Designing a minibinder for a DUF4296 domain-containing protein

Target sequence: MKLLKYLGIILFAITLSSCSNGKVINDEEKFAALYVDLLISSEKNSGDINRVKSERQKIFSKYEVTPEEYKATLNYYSEKPDRWKEFFDRVNARIVALRKNNKV

Starting binder: SEEENRRILAEVKKIASGLSPSEIFRLVQEAVAAVDRLSKSGSERAKKGKRLALNILAVLAKPLNEALERQAQGQ

The two are predicted to dock like this:
Amino acid sequence: MKLLKYLGIILFAITLSSCSNGKVINDEEKFAALYVDLLISSEKNSGDINRVKSERQKIFSKYEVTPEEYKATLNYYSEKPDRWKEFFDRVNARIVALRKNNKV
Amino acid sequence: SEEENRRILAEVKKIASGLSPSEIFRLVQEAVAAVDRLSKSGSERAKKGKRLALNILAVLAKPLNEALERQAQGQ
């Protein structure tokens, strides 16, 4: 049997496996940045559901995060109160930094 | 008391389930600020208050995530 056919089957199987579960994102600063963008978009576009949906998809694409990875990562951070508090400390610090930069 | 704290946590969860993401996040910000202020005191009352504030923060996680999901689905 040809090696190329086996490689094609293996690569296809790997592709199917990679779509099965949400992976926890290890980059805490990246995830905090994503979450802040979601909060800002939610506030800016309150009452315009189509804009909220499109901005959310743009944010997920910007950080290269799937909805499944997002959910898994939120579950990880919310699992313990101290971990969740540390996460929100990062989120608040970023919001403060953005407000200082937006004063211009 | 422990029973009063359980009632507070249940009421917070109930109220938060009907709020927008920005409203829940404001509650989260207040809980974080309370933890920080209460951490500066060594009194027994401050330690108990800090534990309650941390528990409030923990029970807000699920409502906030669900509110963000509802908003993304047009609800």

All structures and binding effects here are computed rather than measured, and may be mistaken.

1. The first mutation is F25->E, in helix 2 of the starting binder, which has no reliable placement on the target and so no contacts to assign. The change is predicted to be deleterious, and the start remains the reference, the best design so far. The mutant has no reliable placement either, though trading an aromatic ring for a charge may remove useful hydrophobic surface.

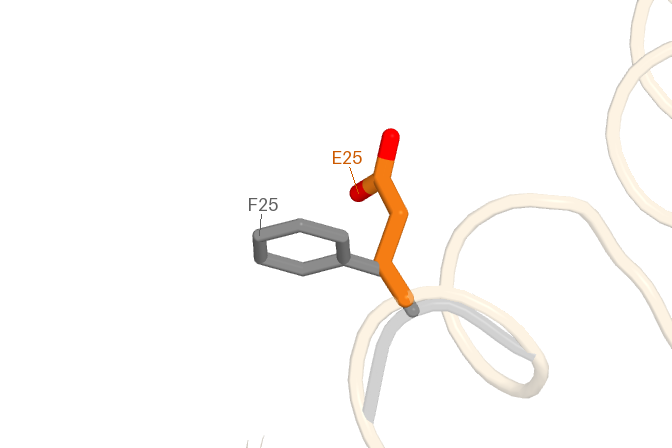
Binder F25->E with the old binder overlaid on the new pose, the old side chain gray and the new one orange; target residues, blue in close-ups, are too distant to appear. Here and below, any dashes link polar atoms that lie close in one sampled model; a bond that most other predictions lack is treated as absent in the text.

2. V28->T in helix 2 is paired with E66->Q in helix 3, again with no dependable earlier contacts. The pair is predicted to boost binding greatly and becomes the reference. The binder now has a defined pose, with its T28 against target F88, while its Q66 makes no lasting contact. Either the new hydroxyl or the loss of a negative charge could be responsible, and this trial cannot separate them.

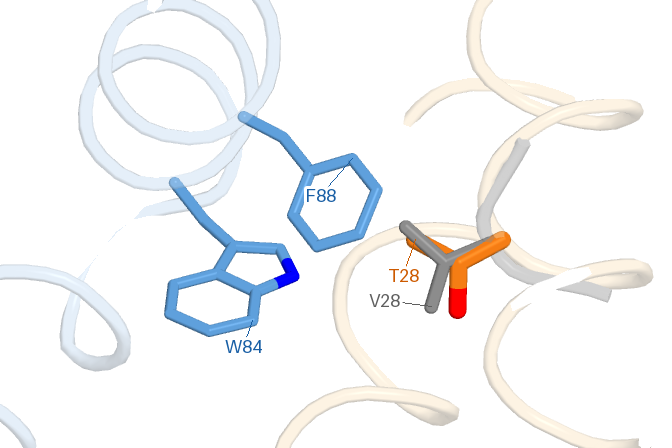
Binder V28->T beside target W84 and F88.

3. P21->N and N55->I alter two binder residues at the rim, where P21 grazes target S42 and N55 grazes target P81. Together they are predicted to be strongly deleterious and are dropped. The binder no longer docks convincingly. Such faint contacts hardly explain that, but proline may help define the start of helix 2, or isoleucine may suit the rim poorly.

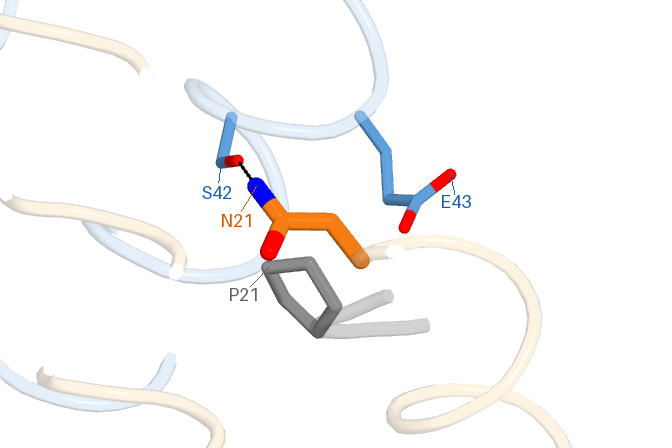
Binder P21->N near target S42 and E43.

4. N55->M alone replaces the binder asparagine that brushes target P81. This is predicted to be neutral, so the reference keeps N55. Methionine finds no steady partner, and binder L54 loses its packing against target P81. Position 55 probably contributes little directly to the interface.

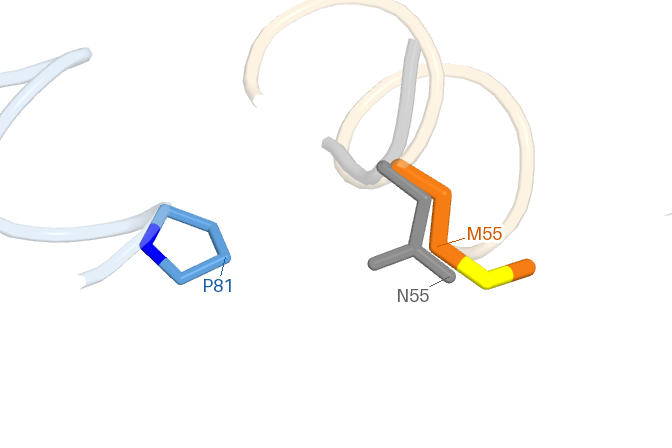
Binder N55->M next to target P81.

5. E30->K reverses a charge on helix 2 and R51->Q removes one from helix 3, at positions with no consistent target contact. The combination is predicted to be beneficial, and both mutations are carried forward. Neither new side chain engages the target, but binder R26 gains a salt bridge to target E43. The effect looks indirect, perhaps arising from redistributed surface charge.

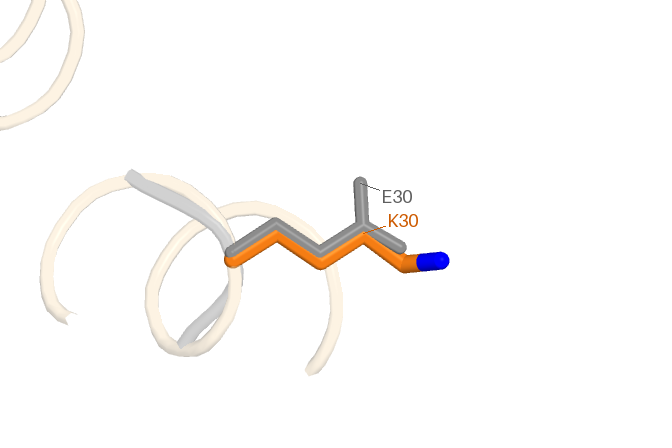
Binder E30->K, with no target residue near enough to draw.

6. Next come V35->I, where the binder's valine rests on target K85, and L68->M, where its leucine lies against target Y35 and L39. The pair is predicted to diminish binding sharply, leaving the reference unchanged. Both new residues keep those partners, and methionine also reaches target L38. However, binder L64 leaves target Y35, and the salt bridge to target E43 disappears. The longer side chains may push their neighbours out of position.

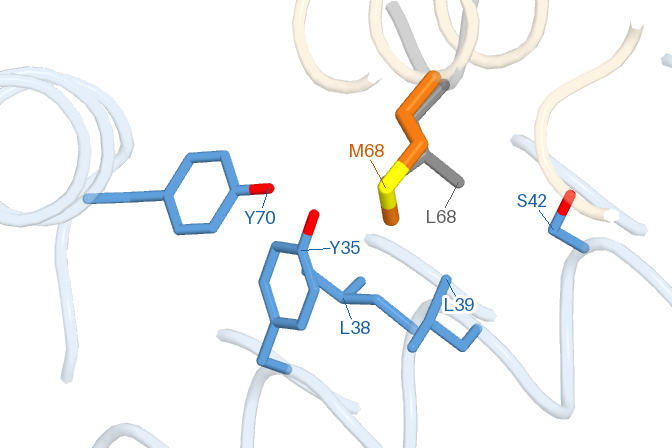
Binder L68->M among target Y35, L38, L39, S42 and Y70.

7. A61->V and L68->F enlarge two helix 3 residues, the first sitting on target W84 and the second on target Y35 and L39. The result is predicted to be highly deleterious and is discarded. Valine adds target S78, and phenylalanine adds target L38 and S42. Meanwhile, binder N65 loses its hydrogen bond to target Y35, and binder V32 comes off target F88. The extra bulk seems to shift how the helices sit.

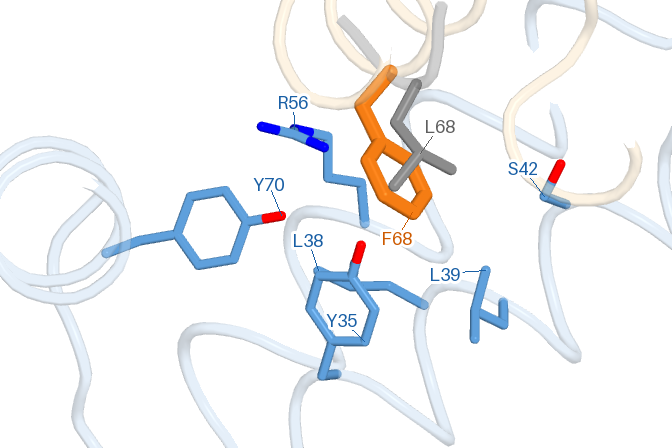
Binder L68->F with target Y35, L38, L39, S42, R56 and Y70.

8. L68->F is now combined with Q71->E. Binder L68 contacts target Y35 and L39, while binder Q71 leans on target S42 and V52 and hydrogen-bonds to both the side chain and backbone of that serine. These mutations are predicted to diminish binding greatly, and neither is kept. Glutamate loses the backbone bond, plausibly because it lacks glutamine's amide donor. Binder N65 and V32 lose the same contacts as in trial 7, which points to the shared phenylalanine as the cause of that rearrangement.

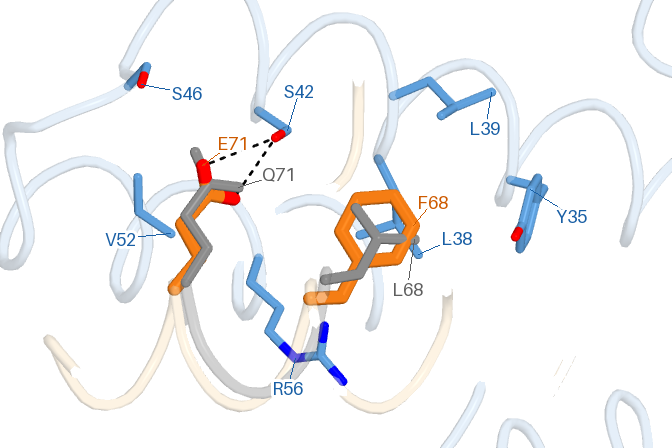
Binder L68->F and Q71->E with target Y35, L38, L39, S42, S46, V52 and R56.

9. P21->K and Q29->K put lysines on helix 2, replacing a proline that skims target S42 and a glutamine that hydrogen-bonds to target N92. The double mutation is predicted to be strongly deleterious, so the reference stands. Binder K21 bonds to target S42 and forms a salt bridge with target E43, which binder R26 gives up. Binder K29 lies on target F88 without the former hydrogen bond. Binder F25 also loses target L39, and binder V32 loses target F88, so the new polar contacts apparently fail to cover the losses.

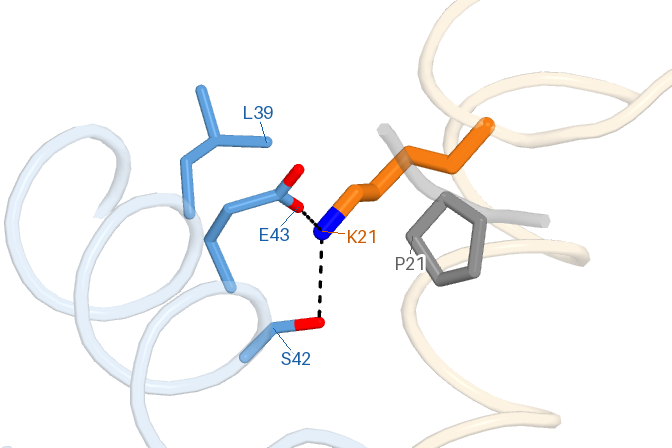
Binder P21->K beside target L39, S42 and E43.

10. Q29->F replaces the binder's hydrogen-bond partner for target N92, and L68->K replaces the leucine on target Y35 and L39. This is predicted to diminish binding severely and is not adopted. No dependable pose remains. Placing a charge against a hydrophobic patch is a likely cost, though losing the amide at position 29 could also matter.

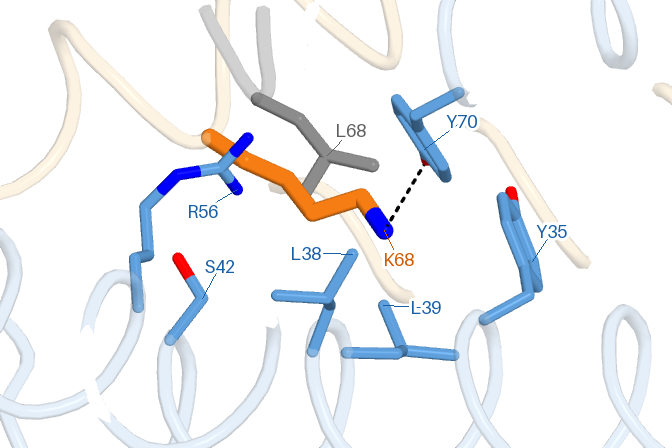
Binder L68->K with target Y35, L38, L39, S42, R56 and Y70.

11. T28->S trims the binder residue touching target F88, while E69->F replaces the glutamate that forms a salt bridge with target R56. The pair is predicted to be very deleterious and is set aside. Serine still touches target F88, and phenylalanine spreads over target L38, R56, F60 and Y70. The salt bridge is gone, binder N65 switches its hydrogen bond from target Y35 to Y70, and binder Q71 loses its packing and backbone bond with target S42. The ring may gain its contacts at the expense of the polar network along helix 3.

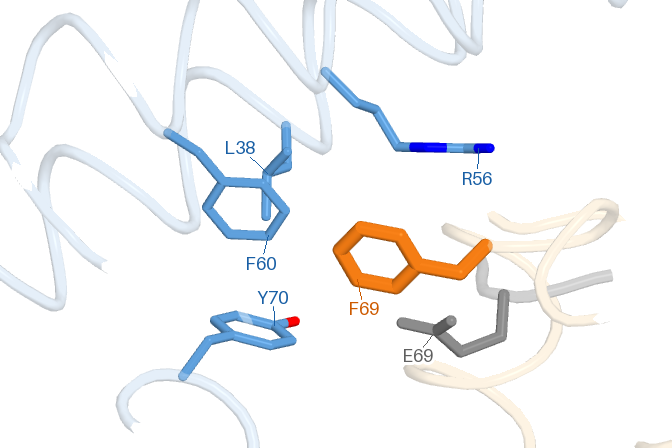
Binder E69->F among target L38, R56, F60 and Y70.

12. F25->Y adds a hydroxyl to the binder ring nestled against target L39, F88 and I95, and E69->L removes the charge paired with target R56. Together they are predicted to diminish binding greatly, and the reference is retained. The mutant cannot be placed with confidence. A hydroxyl in a nonpolar site, a missing salt bridge, or both could account for this.

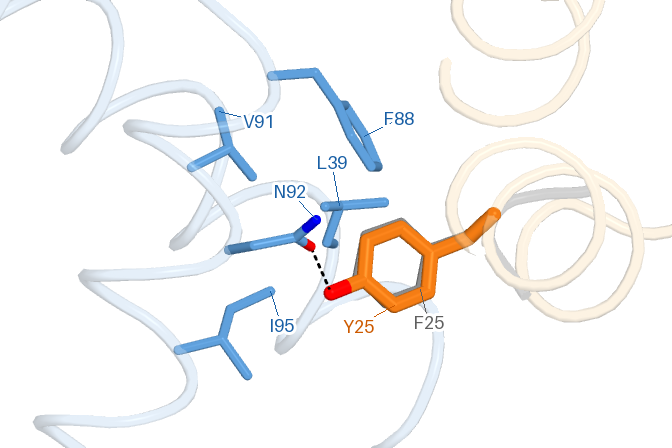
Binder F25->Y with target L39, F88, V91, N92 and I95.

13. F25->M and L57->E alter one hydrophobic residue on each contacting helix. Binder F25 meets target L39, F88 and I95, and binder L57 meets target W84 and K85. The change is predicted to be severely deleterious and is rejected. Again there is no settled pose. Methionine may fill the ring's space poorly, and glutamate probably pays a desolvation cost beside tryptophan, even with a lysine nearby.

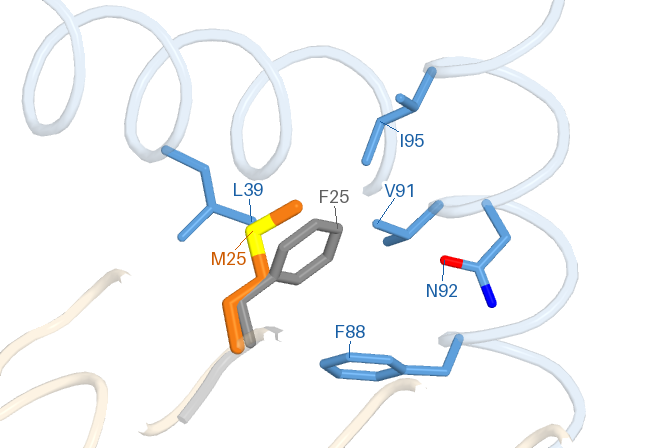
Binder F25->M with target L39, F88, V91, N92 and I95.

14. P21->H and Q71->Y place aromatic rings near target S42, which binder P21 only brushes and binder Q71 holds through hydrogen bonds. The mutations are predicted to diminish binding sharply and go no further. Both rings pack against the serine, and tyrosine keeps the contact with target V52, but glutamine's hydrogen bonds vanish. Binder R26 and L64 also lose target E43 and Y35, respectively. Packing alone seems a poor substitute for an amide here, although histidine may share the blame.

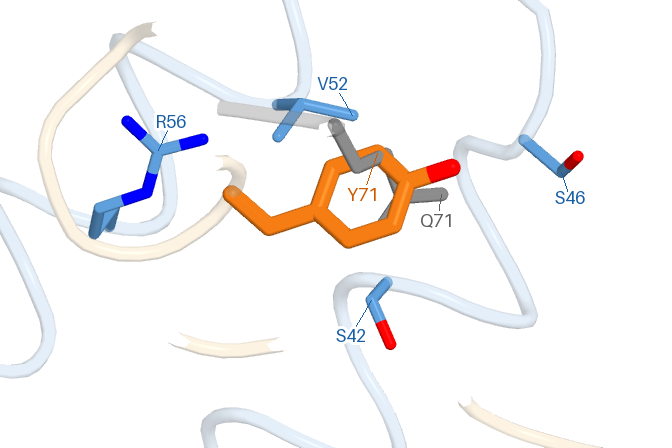
Binder Q71->Y near target S42, S46, V52 and R56.

15. L68->V shortens the binder residue on target Y35 and L39, and A72->V enlarges one lying just within reach of target V52, K53 and R56. This is predicted to be strongly deleterious, and the reference stays. With no trustworthy pose, there are no new contacts to interpret. Valine may be too short at 68 or too wide at 72, and its beta branching is less favorable in a helix than either original residue.

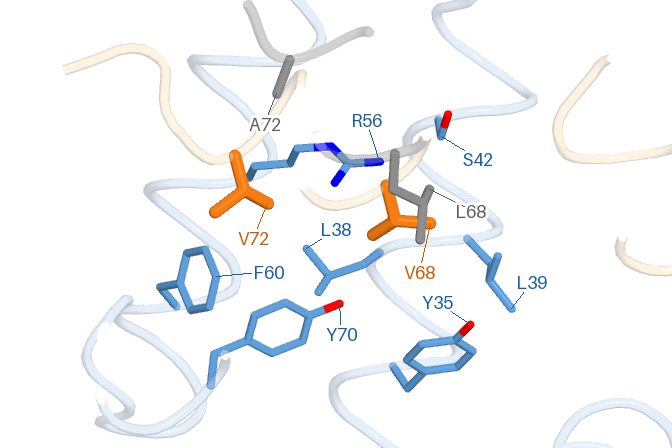
Binder L68->V and A72->V with target Y35, L38, L39, S42, R56, F60 and Y70.

16. T28->V accompanies N65->P. Binder T28 touches target F88, while binder N65 hydrogen-bonds to target Y35 and rests on target L74. The combination is predicted to diminish binding greatly and is abandoned. Valine and proline keep the packing partners, but the hydrogen bond is lost, and binder L68 also leaves target Y35. Proline within helix 3 is the likelier culprit, since it interrupts backbone hydrogen bonding, though this pair alone cannot establish that.

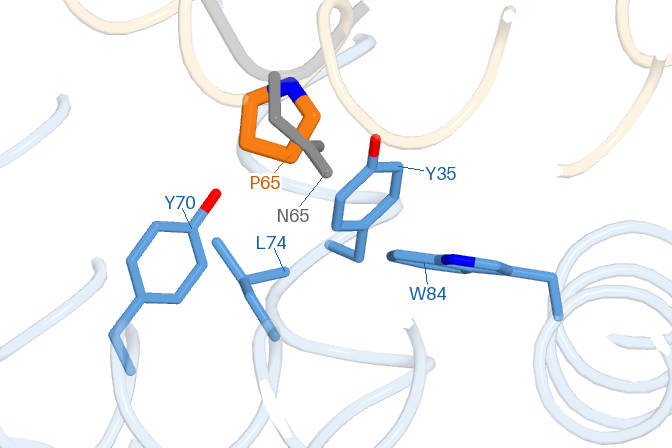
Binder N65->P beside target Y35, Y70, L74 and W84.

17. R37->E in helix 2 and P63->N in helix 3 replace residues without persistent target contacts. They are predicted to boost binding and form the new reference. Neither replacement engages the target. Binder Q29 gains packing on target F88, while the salt bridge from binder R26 to target E43 is lost, suggesting that it is dispensable. Removing a proline may regularize helix 3, but the charge reversal could contribute too.

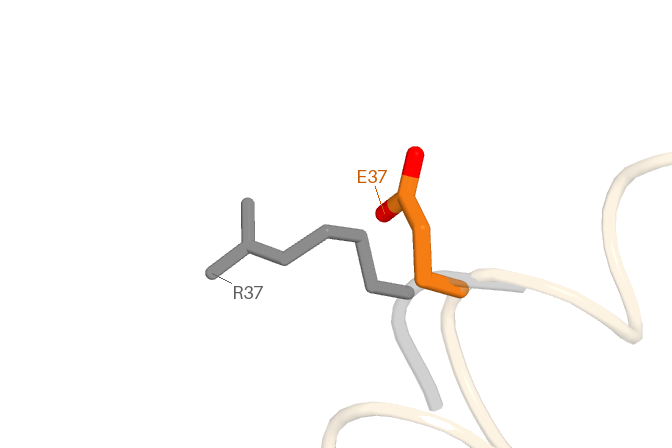
Binder R37->E, with no target residue close enough to show.

18. T28->V is tried alone, at the binder position facing target F88. It is predicted to be beneficial and is kept. Valine holds the same contact, with a methyl in place of the hydroxyl, which probably suits the aromatic surface better. Binder S22, F25 and L57 gain packing on target E43, V91 and F88, respectively, while binder Q29 and V32 leave target F88 and binder L68 leaves target L39. Because this restores the starting residue, it suggests that E66->Q drove the gain in trial 2 and N65->P the loss in trial 16, though the backgrounds differ.

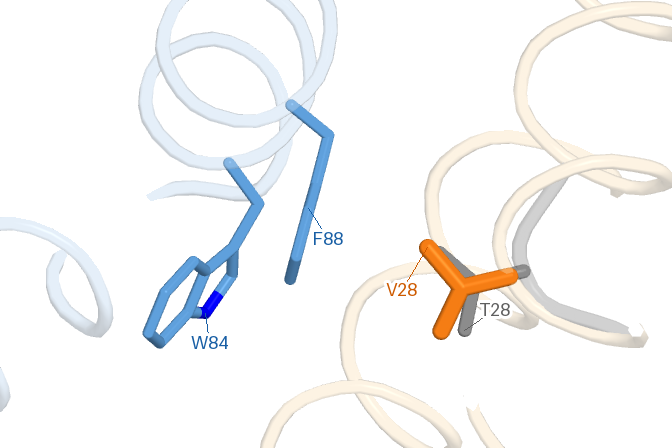
Binder T28->V beside target W84 and F88.

19. A58->N and A61->G change two helix 3 alanines, the first against target P81 and the second against target W84 and F88. The pair is predicted to be deleterious, so both alanines stay. Asparagine adds hydrogen bonds to target W84 and the backbone of target S78, but glycine scarcely reaches the aromatic rings. Binder F25 loses target F88, and binder Q29 loses its bond to target N92. The missing methyl and glycine's flexibility may outweigh the new bonds.

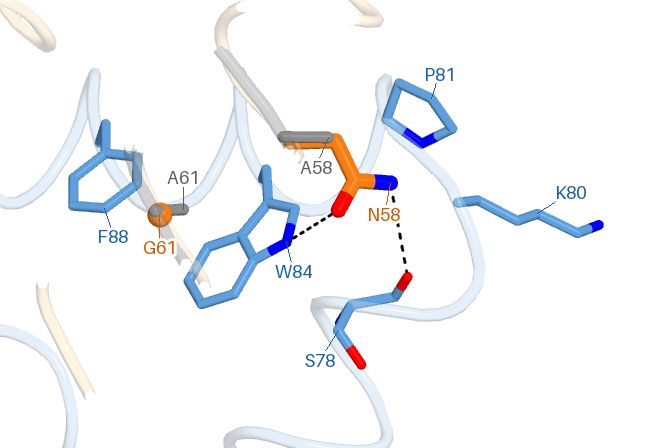
Binder A58->N and A61->G with target S78, K80, P81, W84 and F88.

The best design overall is the reference from trial 18, carrying E30->K, R37->E, R51->Q, P63->N and E66->Q. It has a confidently modelled interface and is predicted to bind far better than the start.

Final binder: SEEENRRILAEVKKIASGLSPSEIFRLVQKAVAAVDELSKSGSERAKKGKQLALNILAVLAKNLNQALERQAQGQ

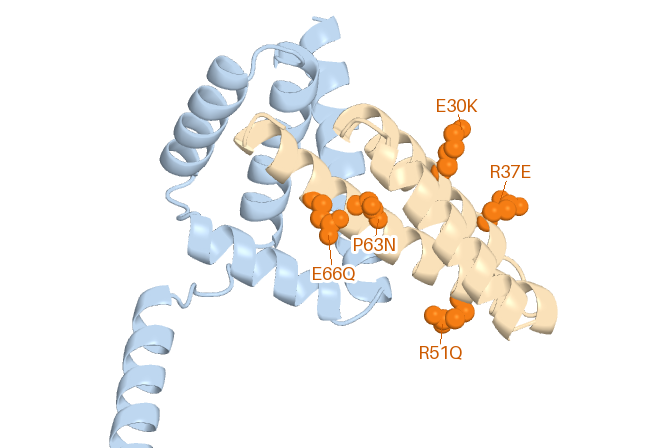
The whole final complex, with the target pale blue, the binder pale orange and side chains that differ from the start as orange spheres.

For this target, the predictions favor a closely fitted hydrophobic face across binder helices 2 and 3. Binder F25 supplies a nonpolar ring for target L39, F88, V91 and I95. Binder V28, L57, L64 and the small A61 gather around target F88, with L57 and A61 also covering target W84. At binder position 68, against target Y35, leucine is preferred: every replacement fared much worse, although each came with a second mutation.

Around that core, the models favor amides at binder positions 29, 65 and 71, for target N92, Y35 and S42, and acids at binder positions 36 and 69, for target K85 and R56. They argue against charges or extra bulk in the core, proline or glycine within helix 3, and trading these polar partners for more packing. None of the retained mutations contacts the target steadily, so the predictions favor preserving this face and tuning the residues around it.